# A minibinder against the mRNA interferase YafQ

The starting design is a 93-residue helical minibinder that lays its third helix across helices and strands of YafQ, an mRNA interferase from Gammaproteobacteria.

Target sequence: MKKISVSNQCKRDIRSHYLQLITPEWAEVLHTLCQGLPLPERYRDYALSGDLQGLRDCHVKPDLVLLYRRGEKAIELVRLGSHSELGIG

Starting design: QPNAPITSEELKEAKKRLSPKGEEPHYKPLKESTEPFAKLFRLLKDVILDKIKKFRKEKKKSGELTEEDEELIKEVKKHLDEFEKKVEEAEKQ

Computed backbone of the complex, before any changes:
Amino acid sequence: MKKISVSNQCKRDIRSHYLQLITPEWAEVLHTLCQGLPLPERYRDYALSGDLQGLRDCHVKPDLVLLYRRGEKAIELVRLGSHSELGIG
Amino acid sequence: QPNAPITSEELKEAKKRLSPKGEEPHYKPLKESTEPFAKLFRLLKDVILDKIKKFRKEKKKSGELTEEDEELIKEVKKHLDEFEKKVEEAEKQ
Repeated sequence: MKKISVSNQCKRDIRSHYLQLITPEWAEVLHTLCQGLPLPERYRDYALSGDLQGLRDCHVKPDLVLLYRRGEKAIELVRLGSHSELGIG
Repeated sequence: QPNAPITSEELKEAKKRLSPKGEEPHYKPLKESTEPFAKLFRLLKDVILDKIKKFRKEKKKSGELTEEDEELIKEVKKHLDEFEKKVEEAEKQ
């Protein structure tokens, strides 16, 4: 079972999106990631490349993206938001 | 906006999603929860409480705080406390 670390910016992202975190999708994503299990296909979990190499992108909802990193001891939550908020679409 | 107070509409939605009658999927994972999930729930709880505090402060200053608003606040806080107790029980497993 992996720990979770949350970047300071992601804490602010959580504050902005808090209602969307009281949802089954968010709970399933966190639970699955902490167990080290692959996310179901519906979450479209992909490794990023280029300047974002080392990060993963998963879609908690179609326009609610979690940018995270699989660290050695933790799942690192880097950002949470819409594609436009994160500058990735 | 991260620092904006919760609105009346958002408070009603939070009450609905936190309702104990809804055995939401995120609630059921808490029975097998890990420390990381509990930490994130506490972060979420703190966010909601802070937004409620700002809502109450703003409405009180403008004289717009109603008895209905106070009852909604009370119910959301009750549901947050109930979820936290379940999280704490799961952590002790």

Along helix 3, binder Pro36, Phe37 and Leu40 cover a nonpolar patch that includes target Ile4, Ala27, Leu30 and Leu77. Further on, binder Leu44, Val47 and Ile48 gather around target Tyr18, while helix 1 meets target Tyr18, Leu19 and Ile22. All structures and binding outcomes here are computer predictions, not measurements. Each design is made from the best one so far, the current lead, and compared with it.

## Helix 1 and the nonpolar patch

The first design carries E10R. In helix 1, binder Glu10 hydrogen-bonds to target Tyr18 and rests against target Leu19. The substitution is predicted to compromise affinity severely. The model can no longer place the binder with confidence, so there are no new contacts to read. A longer, positive side chain probably cannot stand in for glutamate beside the tyrosine hydroxyl.

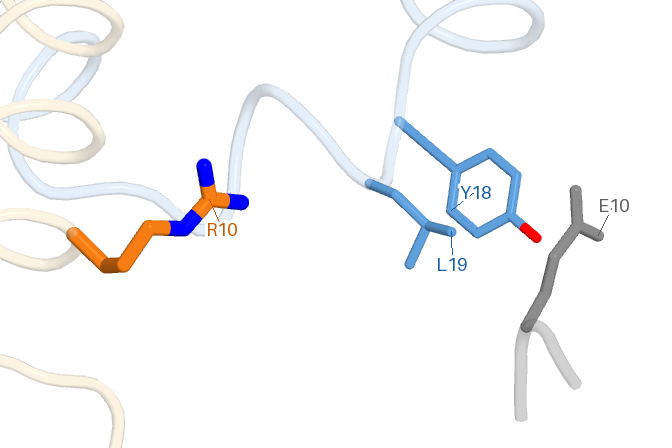
E10R laid onto the earlier pose near target Tyr18 and Leu19, with the old side chain gray, the new one orange and target residues blue. In every panel, a dashed line is a polar contact in that particular model; the text goes by what most predictions agree on, which may be fewer bonds.

The next design pairs A14G with P36I. Binder Ala14, in helix 1, only grazes target Leu19, while binder Pro36, early in helix 3, sits against target Lys3, Ile4 and Cys34. Given this pair, the model expects greatly diminished binding. Again, no reliable pose emerges. Glycine may destabilize helix 1, or branched isoleucine may fit poorly where proline sits, but the two effects cannot be separated.

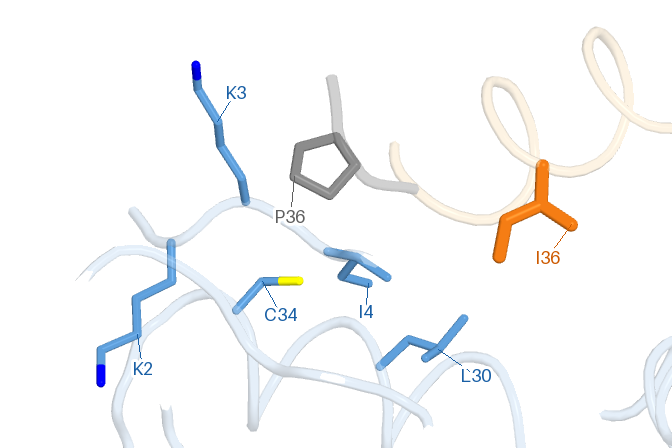
P36I laid onto the earlier pose, with target Lys2, Lys3, Ile4, Leu30 and Cys34.

One turn along helix 3, L40M replaces a leucine that touches target Ile4, Leu30 and Leu77. The modeled complex suggests that this tightens binding, and the design becomes the current lead. Binder Met40 keeps target Ile4 and Leu30 and reaches Ile14 and Trp26 in place of Leu77. Binder Lys39 now lies against target Ile4 and hydrogen-bonds to its backbone. Binder Pro2 also gains target Arg12, while binder Pro36 loses target Lys3. Methionine is longer and more flexible than leucine, which plausibly lets it settle further into the patch.

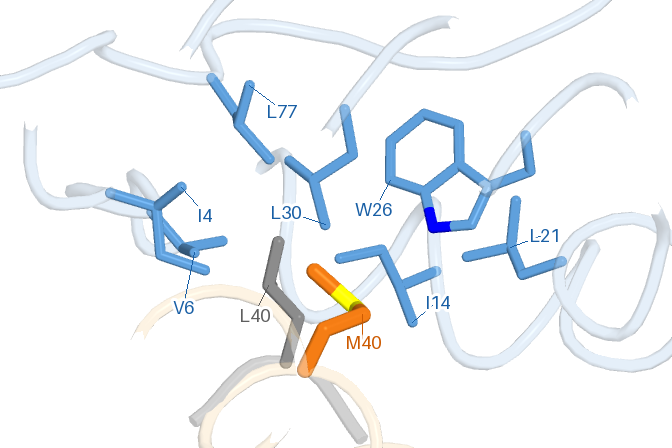
L40M among target Ile4, Val6, Ile14, Leu21, Trp26, Leu30 and Leu77.

## The flanks at target Arg15 and His31

I6E and D50I come together. Binder Ile6, in the N-terminal loop, leans on target Tyr18, and binder Asp50, in helix 3, forms a salt bridge with target Arg15. The pair sharply compromises predicted affinity. The binder shifts, neither new residue holds a lasting contact, and binder Pro2 loses target Arg12 and Arg15. Placing a charge against the tyrosine ring may be costly, although the change at position 50 could also contribute.

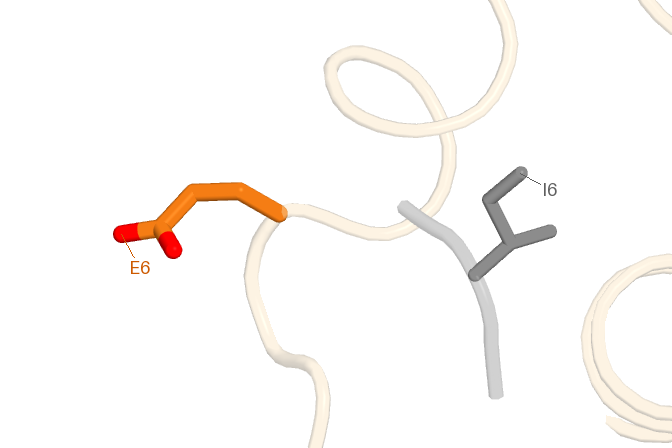
I6E with the old binder laid onto the new pose, where no target residue is near enough to be drawn.

S33N alters the loop before helix 3, where binder Ser33 has no consistent contact with the target. Given S33N, the model expects improved binding, and the substitution joins L40M in the current lead. Binder Asn33 touches target Met1 and His31, with hydrogen bonds to the histidine's side chain and backbone. Neighboring binder Glu32 also meets and hydrogen-bonds to that histidine. The likely gain is that a somewhat larger side chain brings this loop into the interface.

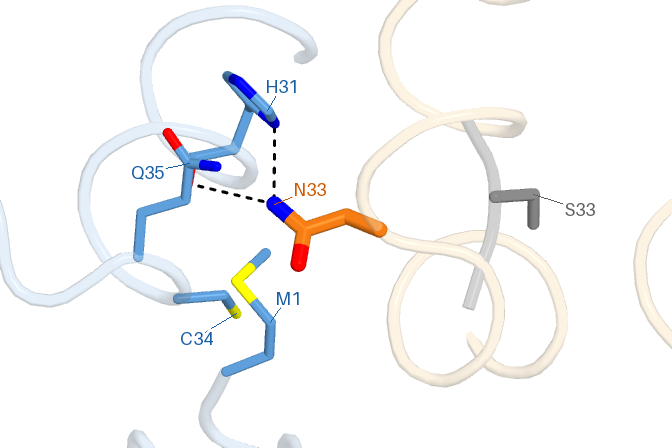
S33N with the old binder laid onto the new pose, beside target Met1, His31, Cys34 and Gln35.

D50W puts tryptophan in place of the binder aspartate that pairs with target Arg15. The modeled complex suggests looser binding than in the current lead. Binder Trp50 lies against the arginine, but the salt bridge is gone. Binder His26 gains target Thr23, and binder Lys54 no longer sits near the like charge of target Arg15. These changes apparently do not make up for exchanging a small, charged partner for a bulky ring system.

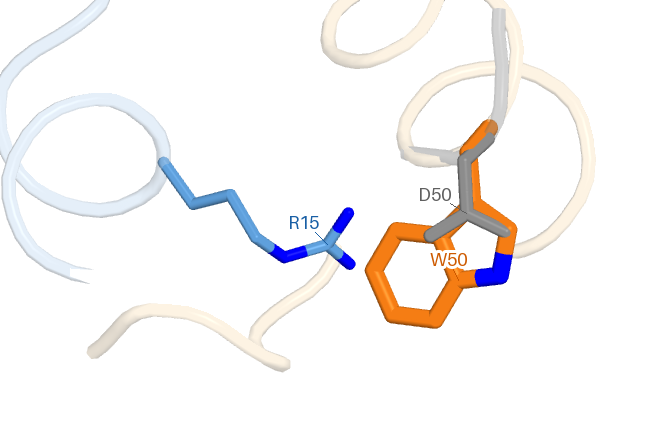
D50W next to target Arg15.

## Helix 2 and the N-terminal loop

P25Y and P29F replace two prolines in helix 2. Binder Pro25 touches target Pro24, and binder Pro29 touches target His31. Together the substitutions boost predicted affinity, and both pass into the current lead. Binder Tyr25 stays on target Pro24, while binder Phe29 spans target Ala27 and His31. Binder His26 now meets target Thr23 and Ala27 and hydrogen-bonds to the backbone of target Leu21, though binder Met40 loses target Ile14. The rings may cover more surface, and removing prolines may let the helix sit better. Neither substitution can be credited alone.

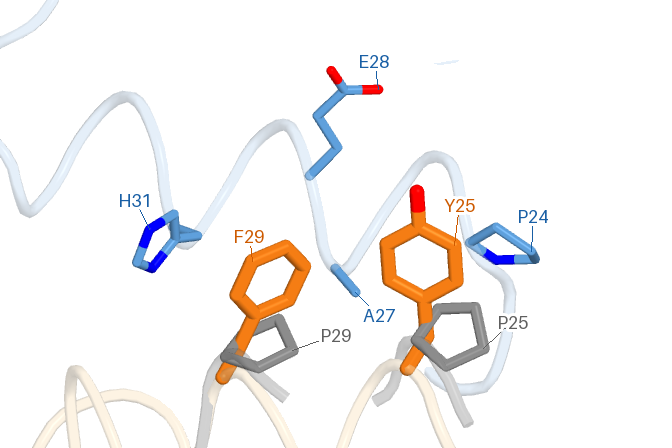
P25Y and P29F with target Pro24, Ala27, Glu28 and His31.

Q1N shortens the binder's first residue, a glutamine that just brushes target Ser16. Given Q1N, the model expects essentially unaltered binding, so the current lead stays. Binder Asn1 makes the same glancing contact, as seems reasonable for a similar amide at the end of a chain.

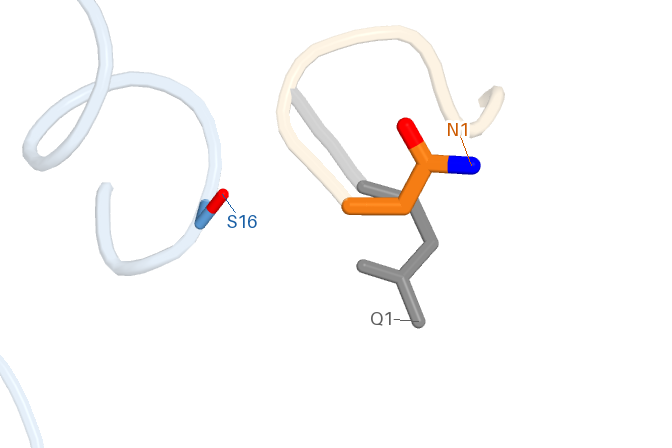
Q1N beside target Ser16.

Another design combines I6W with E35D. Binder Ile6 rests on target Tyr18, and binder Glu35, at the start of helix 3, lies against target Lys3. The modeled complex suggests that the pair loosens binding. Binder Trp6 touches and hydrogen-bonds to target Tyr18, binder Asp35 forms a salt bridge with target Lys3, and binder Met40 regains target Ile14. However, binder Glu10 loses target Tyr18 and Leu19, and binder Pro2 no longer rests against target Arg15. The large indole may crowd out its neighbors, though this design does not isolate it.

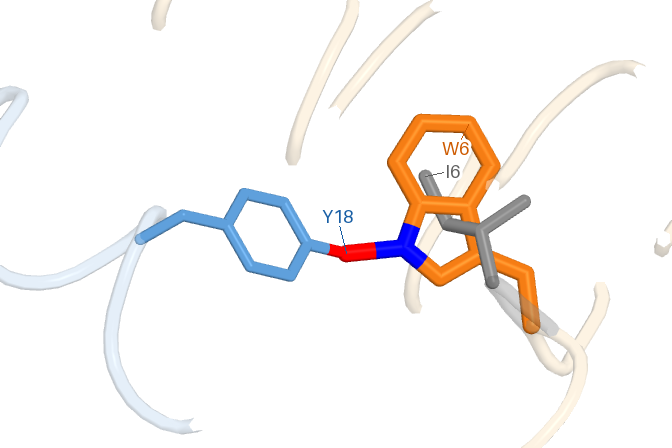
I6W beside target Tyr18.

E35D appears again, now with F29L. In the current lead, binder Glu35 touches target Lys3 and binder Phe29 covers target Ala27 and His31. This pair is predicted to leave affinity about the same, and neither substitution is kept. Binder Leu29 holds both of the ring's partners, and binder Asp35 again pairs with target Lys3. Unless opposing effects cancel, position 29 does not need an aromatic ring and the salt bridge adds little. That also makes I6W the likelier cause of the previous loss.

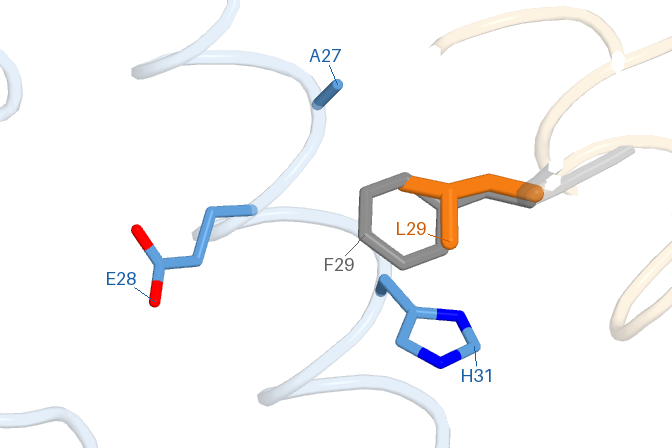
F29L with target Ala27, Glu28 and His31.

## The rim of the interface

N33L changes binder Asn33, which in the current lead touches only target Met1 and no longer shows its hydrogen bonds to target His31. Given N33L, the model expects much the same binding, and asparagine stays. Binder Leu33 contacts target Met1, His31 and Cys34, while binder Glu32 loses the histidine. Since a leucine side chain cannot hydrogen-bond, the earlier advantage over serine probably owes more to size and reach than to polar bonds.

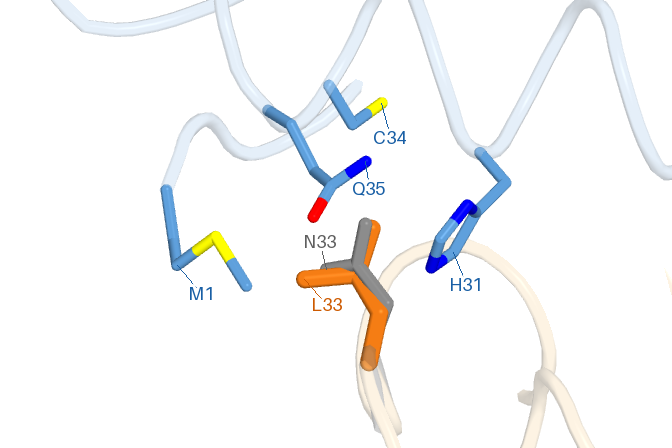
N33L among target Met1, His31, Cys34 and Gln35.

P2N changes the N-terminal loop, where binder Pro2 rests against target Arg15 and makes a backbone hydrogen bond to it. The modeled complex suggests no real change in binding. Binder Asn2 keeps both interactions, although binder Lys51 loses a hydrogen bond to the arginine's backbone. A bond made through the main chain would be expected to tolerate a different side chain.

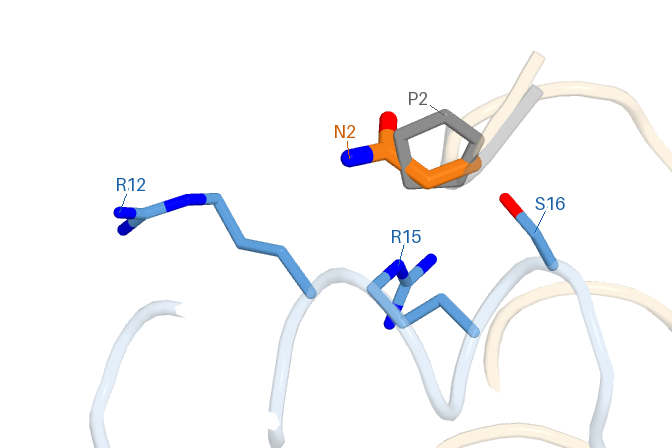
P2N near target Arg12, Arg15 and Ser16.

P2Q replaces the same proline beside target Arg15 with a longer amide. The substitution spares predicted affinity without improving it. Binder Gln2 touches target Arg12 and Arg15 and makes backbone hydrogen bonds to target Arg15 and Ser16. The added contacts bring no evident benefit, perhaps because water competes for polar groups near the chain's end.

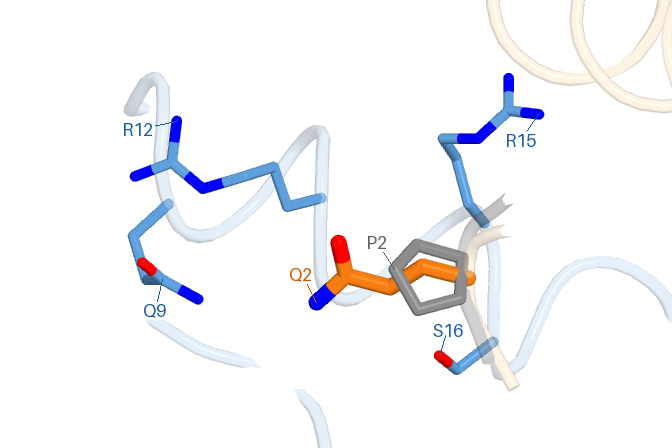
P2Q near target Arg12, Arg15 and Ser16.

P2Y puts an aromatic ring at that same contact with target Arg15. Given P2Y, the model expects binding to stay about level, and proline remains in the current lead. Binder Tyr2 lies against the arginine and makes backbone hydrogen bonds to it and to target Ser16, while binder Lys51 loses its bond to the arginine's backbone. With such different residues performing alike, side-chain identity seems to matter little here.

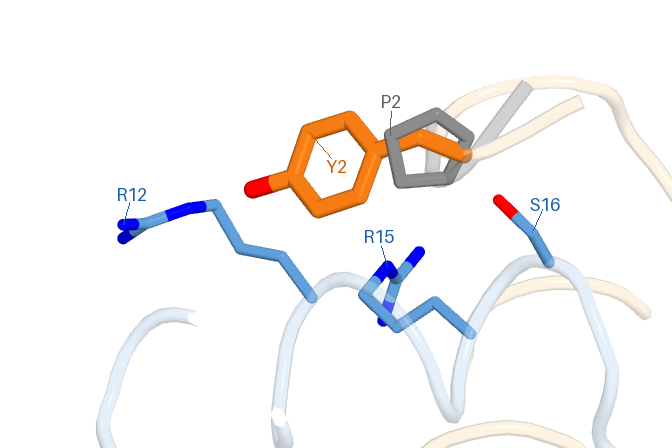
P2Y near target Arg12, Arg15 and Ser16.

D50Y returns to binder Asp50 and its salt bridge with target Arg15. The modeled complex suggests that binding hardly changes, and aspartate is retained. Binder Tyr50 finds no stable partner, binder Lys54 is no longer close to target Arg15, and binder Arg17 gains a hydrogen bond to the backbone of target Ile22. The salt bridge therefore looks dispensable, and its loss alone is unlikely to account for D50W. The contacts do not clearly explain why tyrosine is tolerated and tryptophan is not.

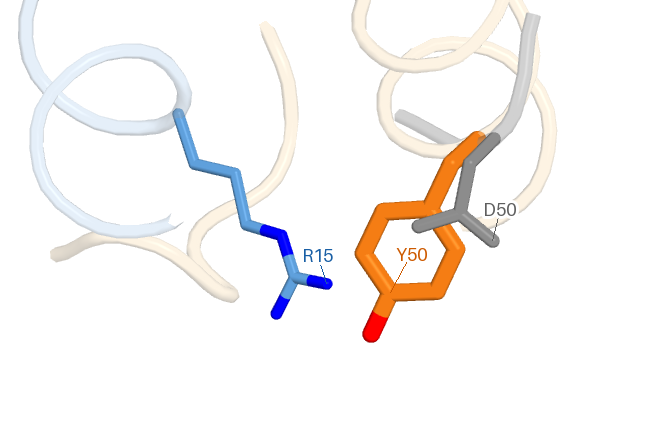
D50Y with target Arg15.

E32Q removes the charge from binder Glu32, which lies against target His31 at the end of helix 2. The substitution leaves predicted affinity about where it is and is not carried forward. Binder Gln32 keeps the contact and adds a hydrogen bond to the histidine, and binder Phe29 picks up target Glu28. A negative charge appears unnecessary at this position.

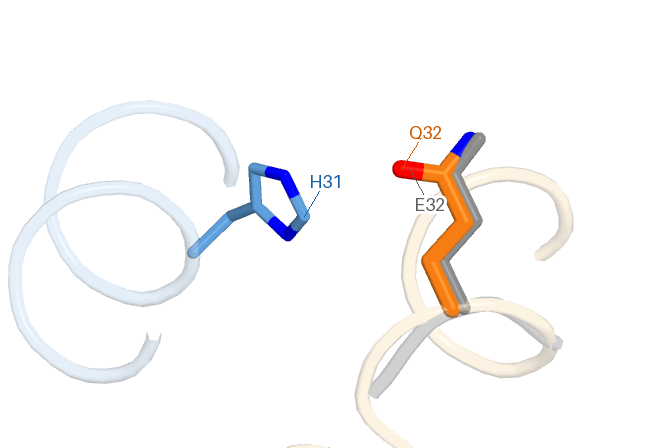
E32Q beside target His31.

## The whole interface

The best design overall carries P25Y, P29F, S33N and L40M. It is predicted to bind far better than the starting design, and its interface is modeled with confidence.

Final design: QPNAPITSEELKEAKKRLSPKGEEYHYKFLKENTEPFAKMFRLLKDVILDKIKKFRKEKKKSGELTEEDEELIKEVKKHLDEFEKKVEEAEKQ

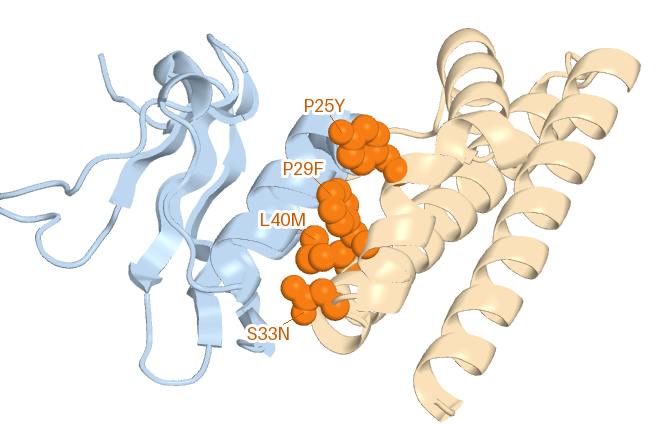
The final complex, with the target pale blue, the binder pale orange and the side chains that differ from the start as orange spheres.

The predictions favor a binder with a nonpolar face along helix 3. Binder Pro36, Phe37 and Met40 cover the patch around target Leu30, with flexible methionine preferred to leucine at position 40, and binder Leu44, Val47 and Ile48 continue that face to target Tyr18. Beside that tyrosine, they favor keeping binder Glu10 as a hydrogen-bond partner and, less certainly, a modest nonpolar residue at position 6. Along target Pro24, Ala27 and His31, they favor replacing both helix 2 prolines, with tyrosine at 25 and phenylalanine or probably leucine at 29. Binder position 33 does best with enough reach to meet target Met1, whether from asparagine or leucine.

Binder positions 1, 2 and 32 tolerate the substitutions tried, but extra contacts at 2 and 32 bring no predicted gain. The predictions argue against arginine at 10 and tryptophan at 50, and against the pairs A14G with P36I, I6E with D50I, and I6W with E35D.